# Antibody Fv substitutions at the interface with a RelE family toxin

The target was a type II toxin-antitoxin system RelE family toxin from Actinomycetes.

Target sequence: MSRFELVRSTTFDKRIRQLDRQVQRRVLVALYELVQLPDPTARLKPLRHSKAGLWRLRVGDYRVIVSVQNSELTVIAIDVGHRSNIYD

Starting Fv, numbered sequentially along each chain: VH: QVQLVESGGGVVQPGRSLRLSCAASGFTISSYWMHWVRQAPGKGLEWVAVMSNDGGDADYVDSVKGRFTISRDNSKNTLYLQMNRLRAEDTAVYYCARPSGPGSRLRRFGSDFDMDVWGQGTTVTVSS VL: DIQMTQSPSSLSASVGDRVTITCRASQGIGNYLGWYQQKPGKAPKRLIYASSKLQSGVPSRFSGSGSGTEFTLTISSVQPEDFVTYYCLQGLFFTGTFGGGTKVEIK

Structure prediction before any mutation:
């Protein structure tokens, strides 16, 4: 059983659908595997500057922006994009 | 109380078009992703199409891409499937289905395909 | 796209038997798999979601297990009303894929 629930935002939905299907699959599987960990932050890197408080998950050349809500045991997928675009 | 009712099926020749309707009652389709699923005579279930709750996104099984269009009309609480260039292999009972989990700012993964409400189906026969 | 291989395509059982049905995914799909029952002439009915969660109102003799690529539906003691057809459906990806179905027949 997963310790963390995985949810997504409407922004994530719009962005993920713009990616080709193979990338979509890799991202979705990576997010599922992330929430199987006792501590999801073990595979995450914190974001800085305007996005401080959020985390990123690397999936090849893509980055998924997530929020980890430890008290609610929830990971929220907020955004996804190519590494060159996601920092704007 | 919560119900889906399909209509618009019939017998048509190959190459012709049909438009299926799925009327919802007991809930508002604008809050839900909606699906079409079909079943050829004596065969298994085949997922056909999905449309997002806001109508901005749709996806299809490869065999119908470019021929079928899913759409909806919020004022009539109705989902549609426009089927063009019909082929014999499109012969099936067509169901509409509502997944669990209404559209919201945050959605649980997997809920988009948890089909908890189904219509009775409408039959499309494409005979050559 | 993903392939869902469901086995067996049919099986025979007596009332009271344990029945096991398997679905295998061509790629890992986490636990995002549901099980559906379909009686002749009727629309499908959801039994199991998230691989192992029993839908409200479904008898406890039904159970689901598995994650990744291998999934099972088990009926611990088959009842007369259970001799119908069963399907799995993957729900991780943005397009759906049903298994080929399993018809459970009375021996």
């Amino acid at each position: 059983m997963s310790r963390f629930e995985l949810v997504r935002s409407t922004t994530f939905d719009k962005r993920i659908r713009q990616l080709d299907r193979q990338v979509q699959r890799r991202v979705l599987v990576a997010l599922y595997e992330l929430v199987q960990l006792p501590d999801p932050t073990a595979r995450l890197k914190p974001l800085r500057h305007s996005k401080a408080g959020l985390w990123r998950l690397r999936v090849g050349d893509y980055r998924v922006i997530v929020s980890v809500q430890n008290s609610e045991l929830t990971v929220i997928a907020i955004d996804v994009g190519h590494r060159s675009n996601i920092y704007d | 109380q919560v119900q889906l009712v399909e209509s618009g099926g019939g017998v048509v020749q190959p190459g012709r078009s049909l438009r299926l309707s799925c009327a919802a009652s007991g809930f508002t389709i604008s809050s839900y992703w909606m699906h079409w699923v079909r079943q050829a005579p004596g065969k298994g279930l085949e997922w056909v199409a999905v449309m997002s709750n806001d109508g901005g996104d749709a996806d299809y099984v490869d065999s119908v891409k470019g021929r079928f269009t899913i759409s909806r009309d919020n004022s009539k609480n109705t989902l549609y499937l426009q089927m063009n260039r019909l082929r014999a292999e499109d012969t099936a009972v067509y169901y509409c289905a509502r997944p669990s989990g209404p559209g919201s700012r945050l959605r649980r993964f997997g809920s988009d395909f948890d089909m908890d409400v189904w219509g009775q189906g409408t039959t499309v026969t494409v005979s050559s | 796209d993903i392939q869902m291989t469901q086995s067996p395509s049919s099986l025979s059982a007596s009332v009271g038997d344990r029945v096991t049905i398997t679905c295998r995914a061509s790629q890992g799909i986490g636990n995002y798999l549901g099980w559906y029952q379909q009686k002749p002439g009727k629309a499908p009915k959801r039994l199991i979601y998230a691989s192992s969660k029993l839908q409200s109102g479904v008898p406890s003799r039904f159970s689901g297990s598995g994650s990744g690529t291998e999934f099972t539906l088990t009926i611990s003691s088959v009842q007369p009303e259970d001799f119908v057809t069963y399907y799995c459906l993957q729900g991780l990806f943005f397009t759906g894929t049903f298994g080929g179905g399993t018809k459970v027949e009375i021996k």

All structures and outcomes were computed predictions, and none was measured in an assay.

## CDR-H3 and CDR-L3

In trial 1, VH Arg107Gln with VH Asp112Glu appeared beneficial to predicted binding, and the pair was carried forward as the running best. VH Arg107 had hydrogen-bonded to target Arg8 backbone to backbone, but had also placed a positive charge beside it. Glutamine kept the bond and the packing without that charge, while VH Glu112 preserved the aspartate's salt bridge to the same arginine. Relief of repulsion was a plausible cause, although neither substitution was tested alone.

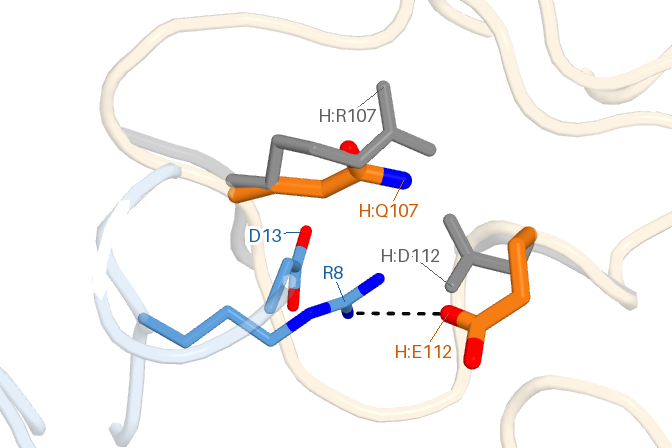
VH Arg107Gln and VH Asp112Glu near target Arg8 and Asp13, with old side chains in gray, new ones in orange and target residues in blue. Each close-up shows one of several predicted models, with close polar atoms joined by dashes; some don't hold up in repeat predictions, and the text doesn't count them.

Introducing VH Asn53Asp and VL Phe93Val in trial 2 was predicted to lower binding. VL Phe93 had rested against target Arg8, Phe12, Ile16 and Leu28, whereas valine lay against target Gln24 and Arg25. VH Asn53 had only grazed target Arg17, and aspartate found no stable partner. The loss of hydrophobic packing may have contributed, and neither substitution was kept.

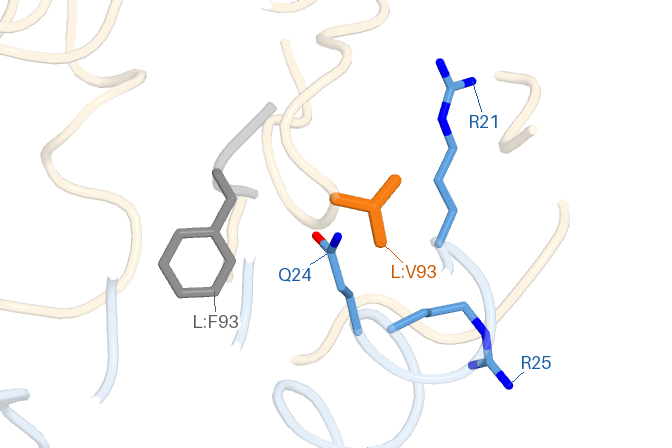
VL Phe93Val with target Arg21, Gln24 and Arg25, the old binder superimposed on the new pose.

On the prediction for trial 3, VH Phe109Tyr with VL Phe94Tyr would make binding weaker. VH Tyr109 retained the backbone hydrogen bond to target Leu6 but no longer packed against target Val7, Phe12, Leu31 or Ala77, perhaps because its hydroxyl fitted poorly there. VL Tyr94 added a hydrogen bond to target Asp13 and extended its packing from target Arg17 to Ile16 and Leu28, yet the pair was discarded.

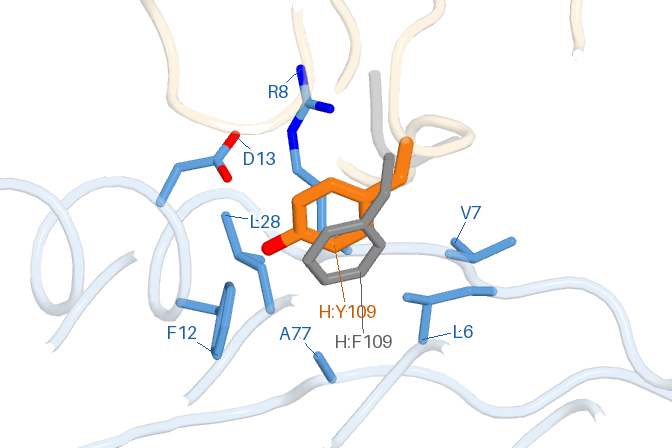
VH Phe109Tyr among target Leu6, Val7, Arg8, Phe12, Asp13, Leu28 and Ala77.

## Around target Arg17 and Arg8

In trial 4, VH Ser52Tyr appeared detrimental to modelled binding. Serine had made marginal contact with target Arg17. The tyrosine ring packed against that arginine, but VH Asp57 ceased to do so, suggesting that the added bulk displaced a better-suited, acidic partner.

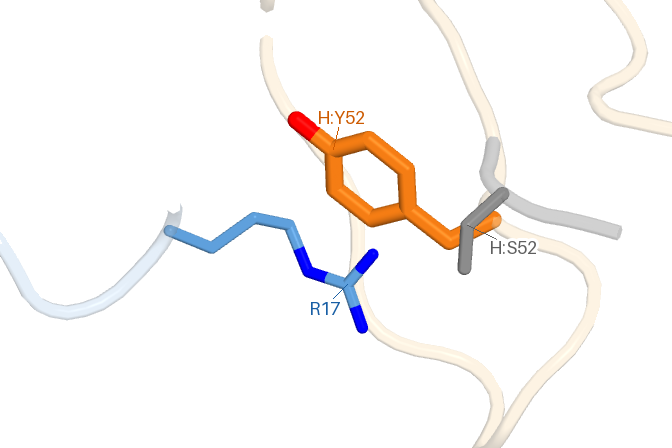
VH Ser52Tyr beside target Arg17.

Introducing VL Phe93Met in trial 5 was predicted to leave binding essentially intact. Methionine maintained the packing against target Arg8, Ile16 and Leu28, though not Phe12. A long hydrophobic side chain therefore seemed able to stand in for the ring, but it offered no clear gain, and the running best kept phenylalanine.

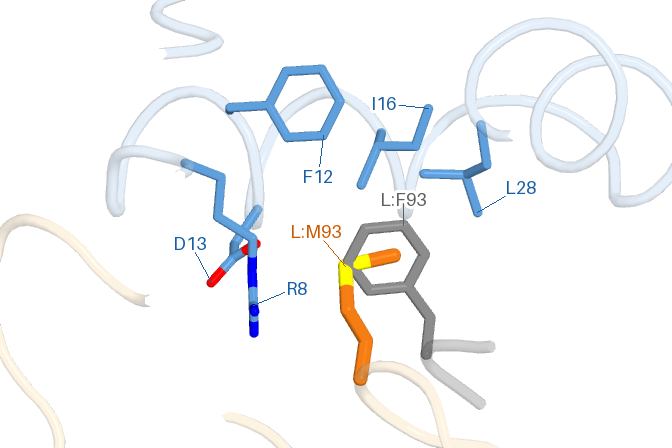
VL Phe93Met with target Arg8, Phe12, Asp13, Ile16 and Leu28.

As modelled in trial 6, VH Asp57Ser with VH Gln107Arg would weaken binding. VH Ser57 offered target Arg17 a hydrogen bond in place of a salt bridge. The restored VH Arg107 held its backbone bond to target Arg8 but lacked glutamine's packing there. Both substitutions made the binder more positive beside target arginines, a likely reason for the decline.

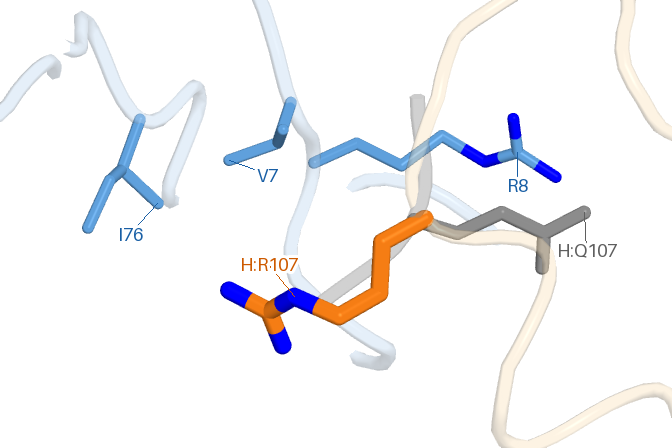
VH Gln107Arg with target Val7, Arg8 and Ile76.

## Around target Leu28

In trial 7, VH Glu112Met with VL Leu92Pro appeared harmful to predicted binding. Methionine still lay against target Arg8 but could not reproduce glutamate's salt bridge. Proline scarcely reached target Leu28, against which leucine had packed. Either loss could have mattered, and a new salt bridge from VH Arg108 to target Glu5 did not rescue the design.

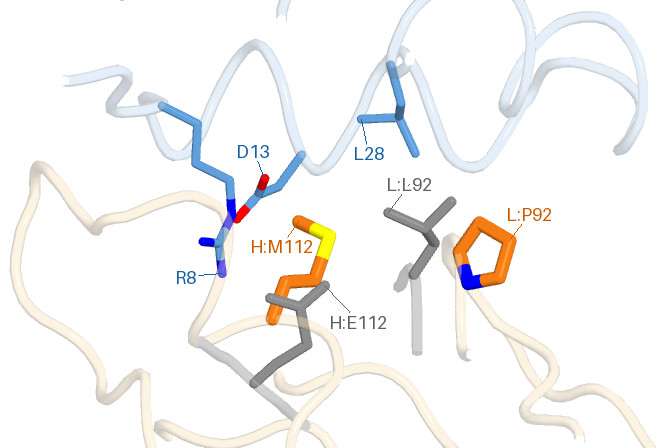
VH Glu112Met and VL Leu92Pro with target Arg8, Asp13 and Leu28.

Introducing VL Tyr32Phe in trial 8 left computed binding about the same, and tyrosine was retained. Removing the hydroxyl eliminated a hydrogen bond to the backbone of target Leu28, and packing on that residue also disappeared. The ring still met the target's own Tyr32, so the lost contacts seemed dispensable.

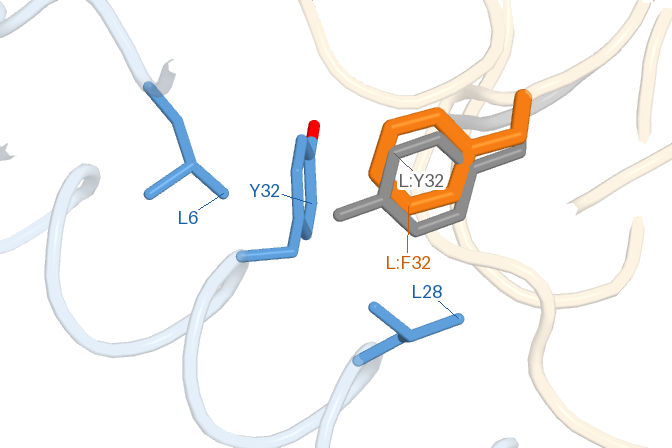
VL Tyr32Phe with target Leu6, Leu28 and Tyr32.

## CDR-H2, CDR-L1 and the target strand

On the prediction for trial 9, VH Ala58Thr would make binding stronger, and it joined the running best. Alanine had made no lasting contact, and threonine only brushed target Arg17. Elsewhere, salt bridges formed from VH Arg108 to target Glu5 and from VL Asp1 to target Arg21, while VL Tyr32 let go of target Leu28. The local contacts did not explain the gain, which may have been indirect.

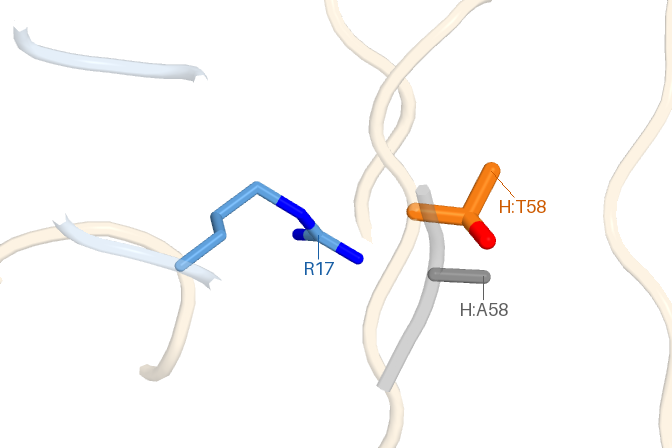
VH Ala58Thr near target Arg17.

In trial 10, VH Gln107Tyr with VL Asn31Leu appeared strongly detrimental to predicted binding. Tyrosine preserved glutamine's backbone bond and packing with target Arg8, while VL Leu31 lost the contact that asparagine had made with target Tyr32. These modest differences did not account for so large a decline, and neither substitution could be singled out.

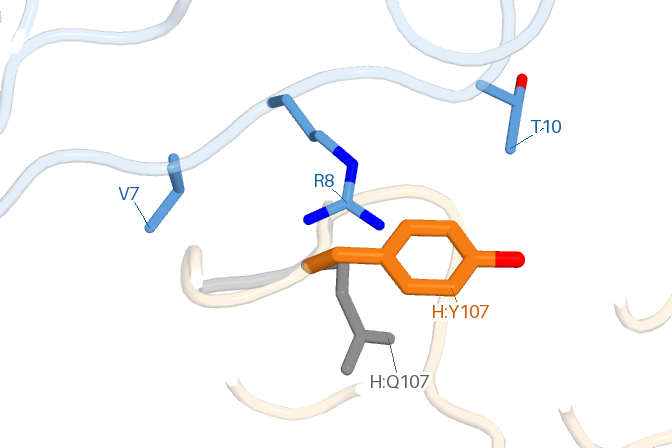
VH Gln107Tyr with target Val7, Arg8 and Thr10.

Introducing VH Arg105Lys and VL Gly28Arg in trial 11 was predicted to reduce binding. Lysine conserved the positive charge and the backbone hydrogen bond to target Thr10. VL Gly28 had hardly touched target Val29, whereas arginine formed a salt bridge with target Glu33. The contacts gave no evident reason for the loss, and an added salt bridge was no guarantee of improvement.

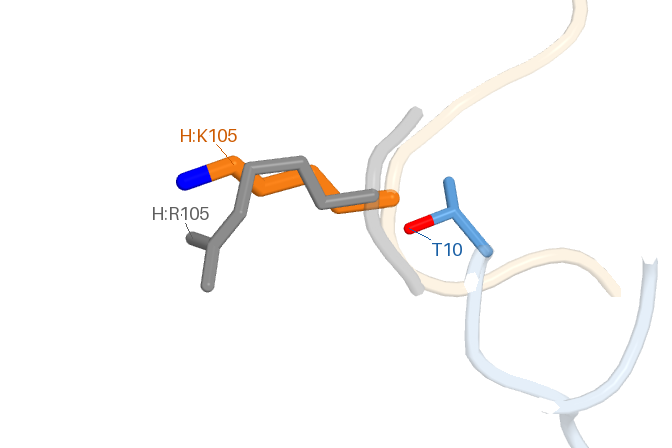
VH Arg105Lys beside target Thr10.

As computed in trial 12, VH Ser52Trp would make binding weaker. Serine had no persistent target contact in the running best. Tryptophan packed against target Arg17, while VH Gln107 lost its packing on target Arg8. Together with the earlier tyrosine result, this suggested that a large ring here disturbed more useful contacts than the one it supplied.

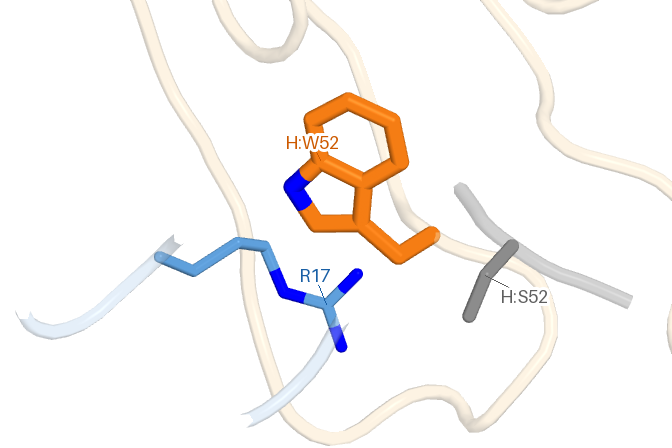
VH Ser52Trp beside target Arg17.

In trial 13, VH Gln107Ser appeared severely detrimental to modelled binding. The pose shifted, and serine lay against target Glu5, without glutamine's backbone bond or packing at target Arg8. Backbone hydrogen bonds from VH Arg105 to target Thr10 and from VH Arg108 to target Arg8 also vanished, and VH Ser104 paired with that arginine instead. The side chain at VH 107 thus seemed to help align the loop along the target strand, even though the pairing ran through the backbone.

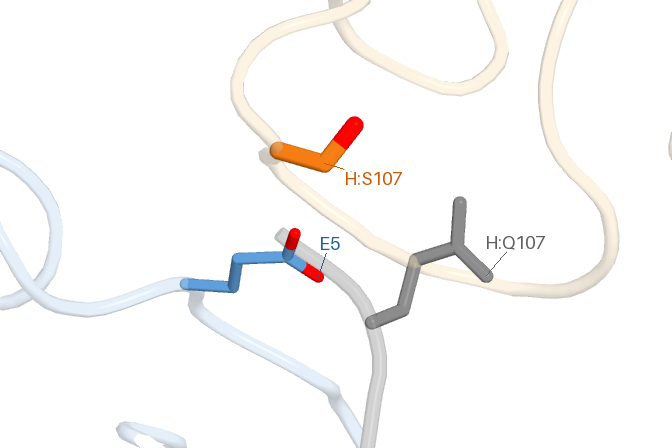
VH Gln107Ser with target Glu5, the old binder superimposed on the new pose.

## CDR-L3 and the neighboring VH loops

Introducing VH Thr58Glu and VL Leu92Lys in trial 14 was predicted to lower binding. VH Glu58 turned a glancing contact with target Arg17 into a backbone hydrogen bond, and VL Lys92 packed against target Leu28 as leucine had. The salt bridge between VH Arg108 and target Glu5 was lost. Lysine's charge may have suited the nonpolar Leu28 poorly, but its effect was not isolated.

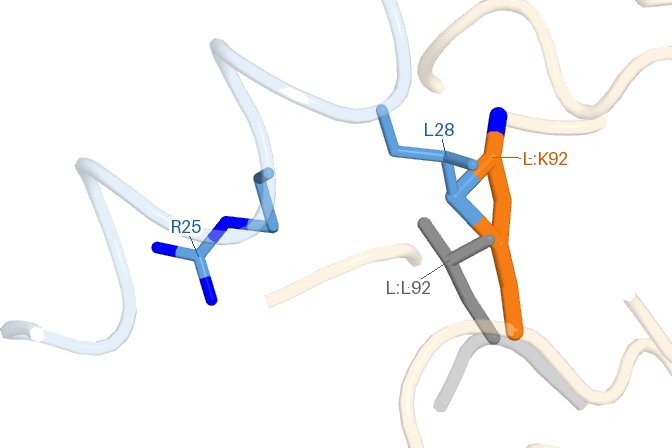
VL Leu92Lys with target Arg25 and Leu28.

On the prediction for trial 15, VH Phe109His with VL Leu92Phe would strengthen binding, and both entered the running best. Histidine kept the backbone bond to target Leu6 and the packing on target Leu6, Arg8 and Leu28. It gave up target Val7, Phe12 and Ala77 but gained a hydrogen bond to Arg8. VL Phe92 spread beyond target Leu28 to Val29 and Tyr32. The new polar bond, the broader cover of the helix, or both may have outweighed the losses, which included salt bridges from VH Asp59 and VL Asp1 to target Arg21.

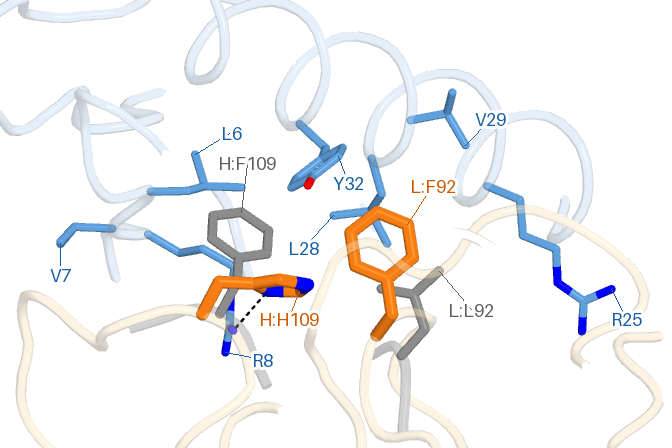
VH Phe109His and VL Leu92Phe with target Leu6, Val7, Arg8, Arg25, Leu28, Val29 and Tyr32.

In trial 16, VH Asp59Ser with VL Thr95Pro appeared highly detrimental to predicted binding. VH Asp59 had packed against target Arg17 and formed a salt bridge with it, whereas serine held no stable contact. The pose moved, and VH Asp57 also lost its packing on that arginine. VL Pro95, like threonine, only skimmed target Arg21. The missing charge, a loop constrained by proline, or both could have been responsible.

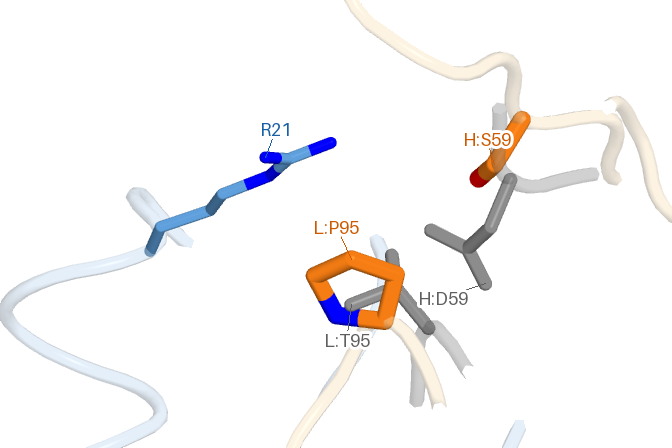
VH Asp59Ser and VL Thr95Pro with target Arg21, the old binder superimposed on the new pose.

## The whole interface

The best design overall came from trial 15 and carried VH Ala58Thr, Arg107Gln, Phe109His and Asp112Glu together with VL Leu92Phe. Its predicted binding was far better than that of the starting Fv, and its interface was modelled with confidence.

Final Fv: VH: QVQLVESGGGVVQPGRSLRLSCAASGFTISSYWMHWVRQAPGKGLEWVAVMSNDGGDTDYVDSVKGRFTISRDNSKNTLYLQMNRLRAEDTAVYYCARPSGPGSRLQRHGSEFDMDVWGQGTTVTVSS VL: DIQMTQSPSSLSASVGDRVTITCRASQGIGNYLGWYQQKPGKAPKRLIYASSKLQSGVPSRFSGSGSGTEFTLTISSVQPEDFVTYYCLQGFFFTGTFGGGTKVEIK

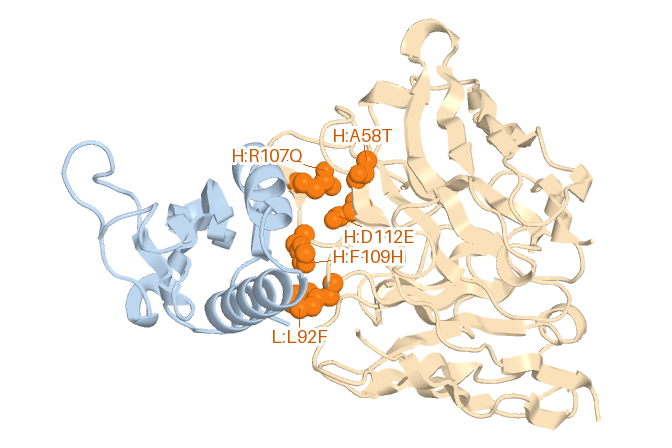
The final complex, with the target in pale blue, the binder in pale orange and side chains that differ from the start as orange spheres.

The predictions favored a CDR-H3 whose backbone at VH 105, 107 and 109 paired with target Thr10, Arg8 and Leu6. Around target Arg8, the preferred combination was neutral glutamine at VH 107, histidine at VH 109 and an acid at VH 112. At target Arg17, they favored aspartates at VH 57 and 59, with threonine between them and a small residue at VH 52. The helical surface around target Leu28 suited large hydrophobic side chains: phenylalanine at VL 92 and 94, and phenylalanine or methionine at VL 93.

Single substitutions argued against bulky aromatics at VH 52 and, most strongly, serine at VH 107. With less certainty, because the substitutions came in pairs, the predictions also disfavored removing the acids facing target arginines, arginine or tyrosine at VH 107, tyrosine at VH 109 or VL 94, and proline, lysine or valine at the CDR-L3 positions where they were tried.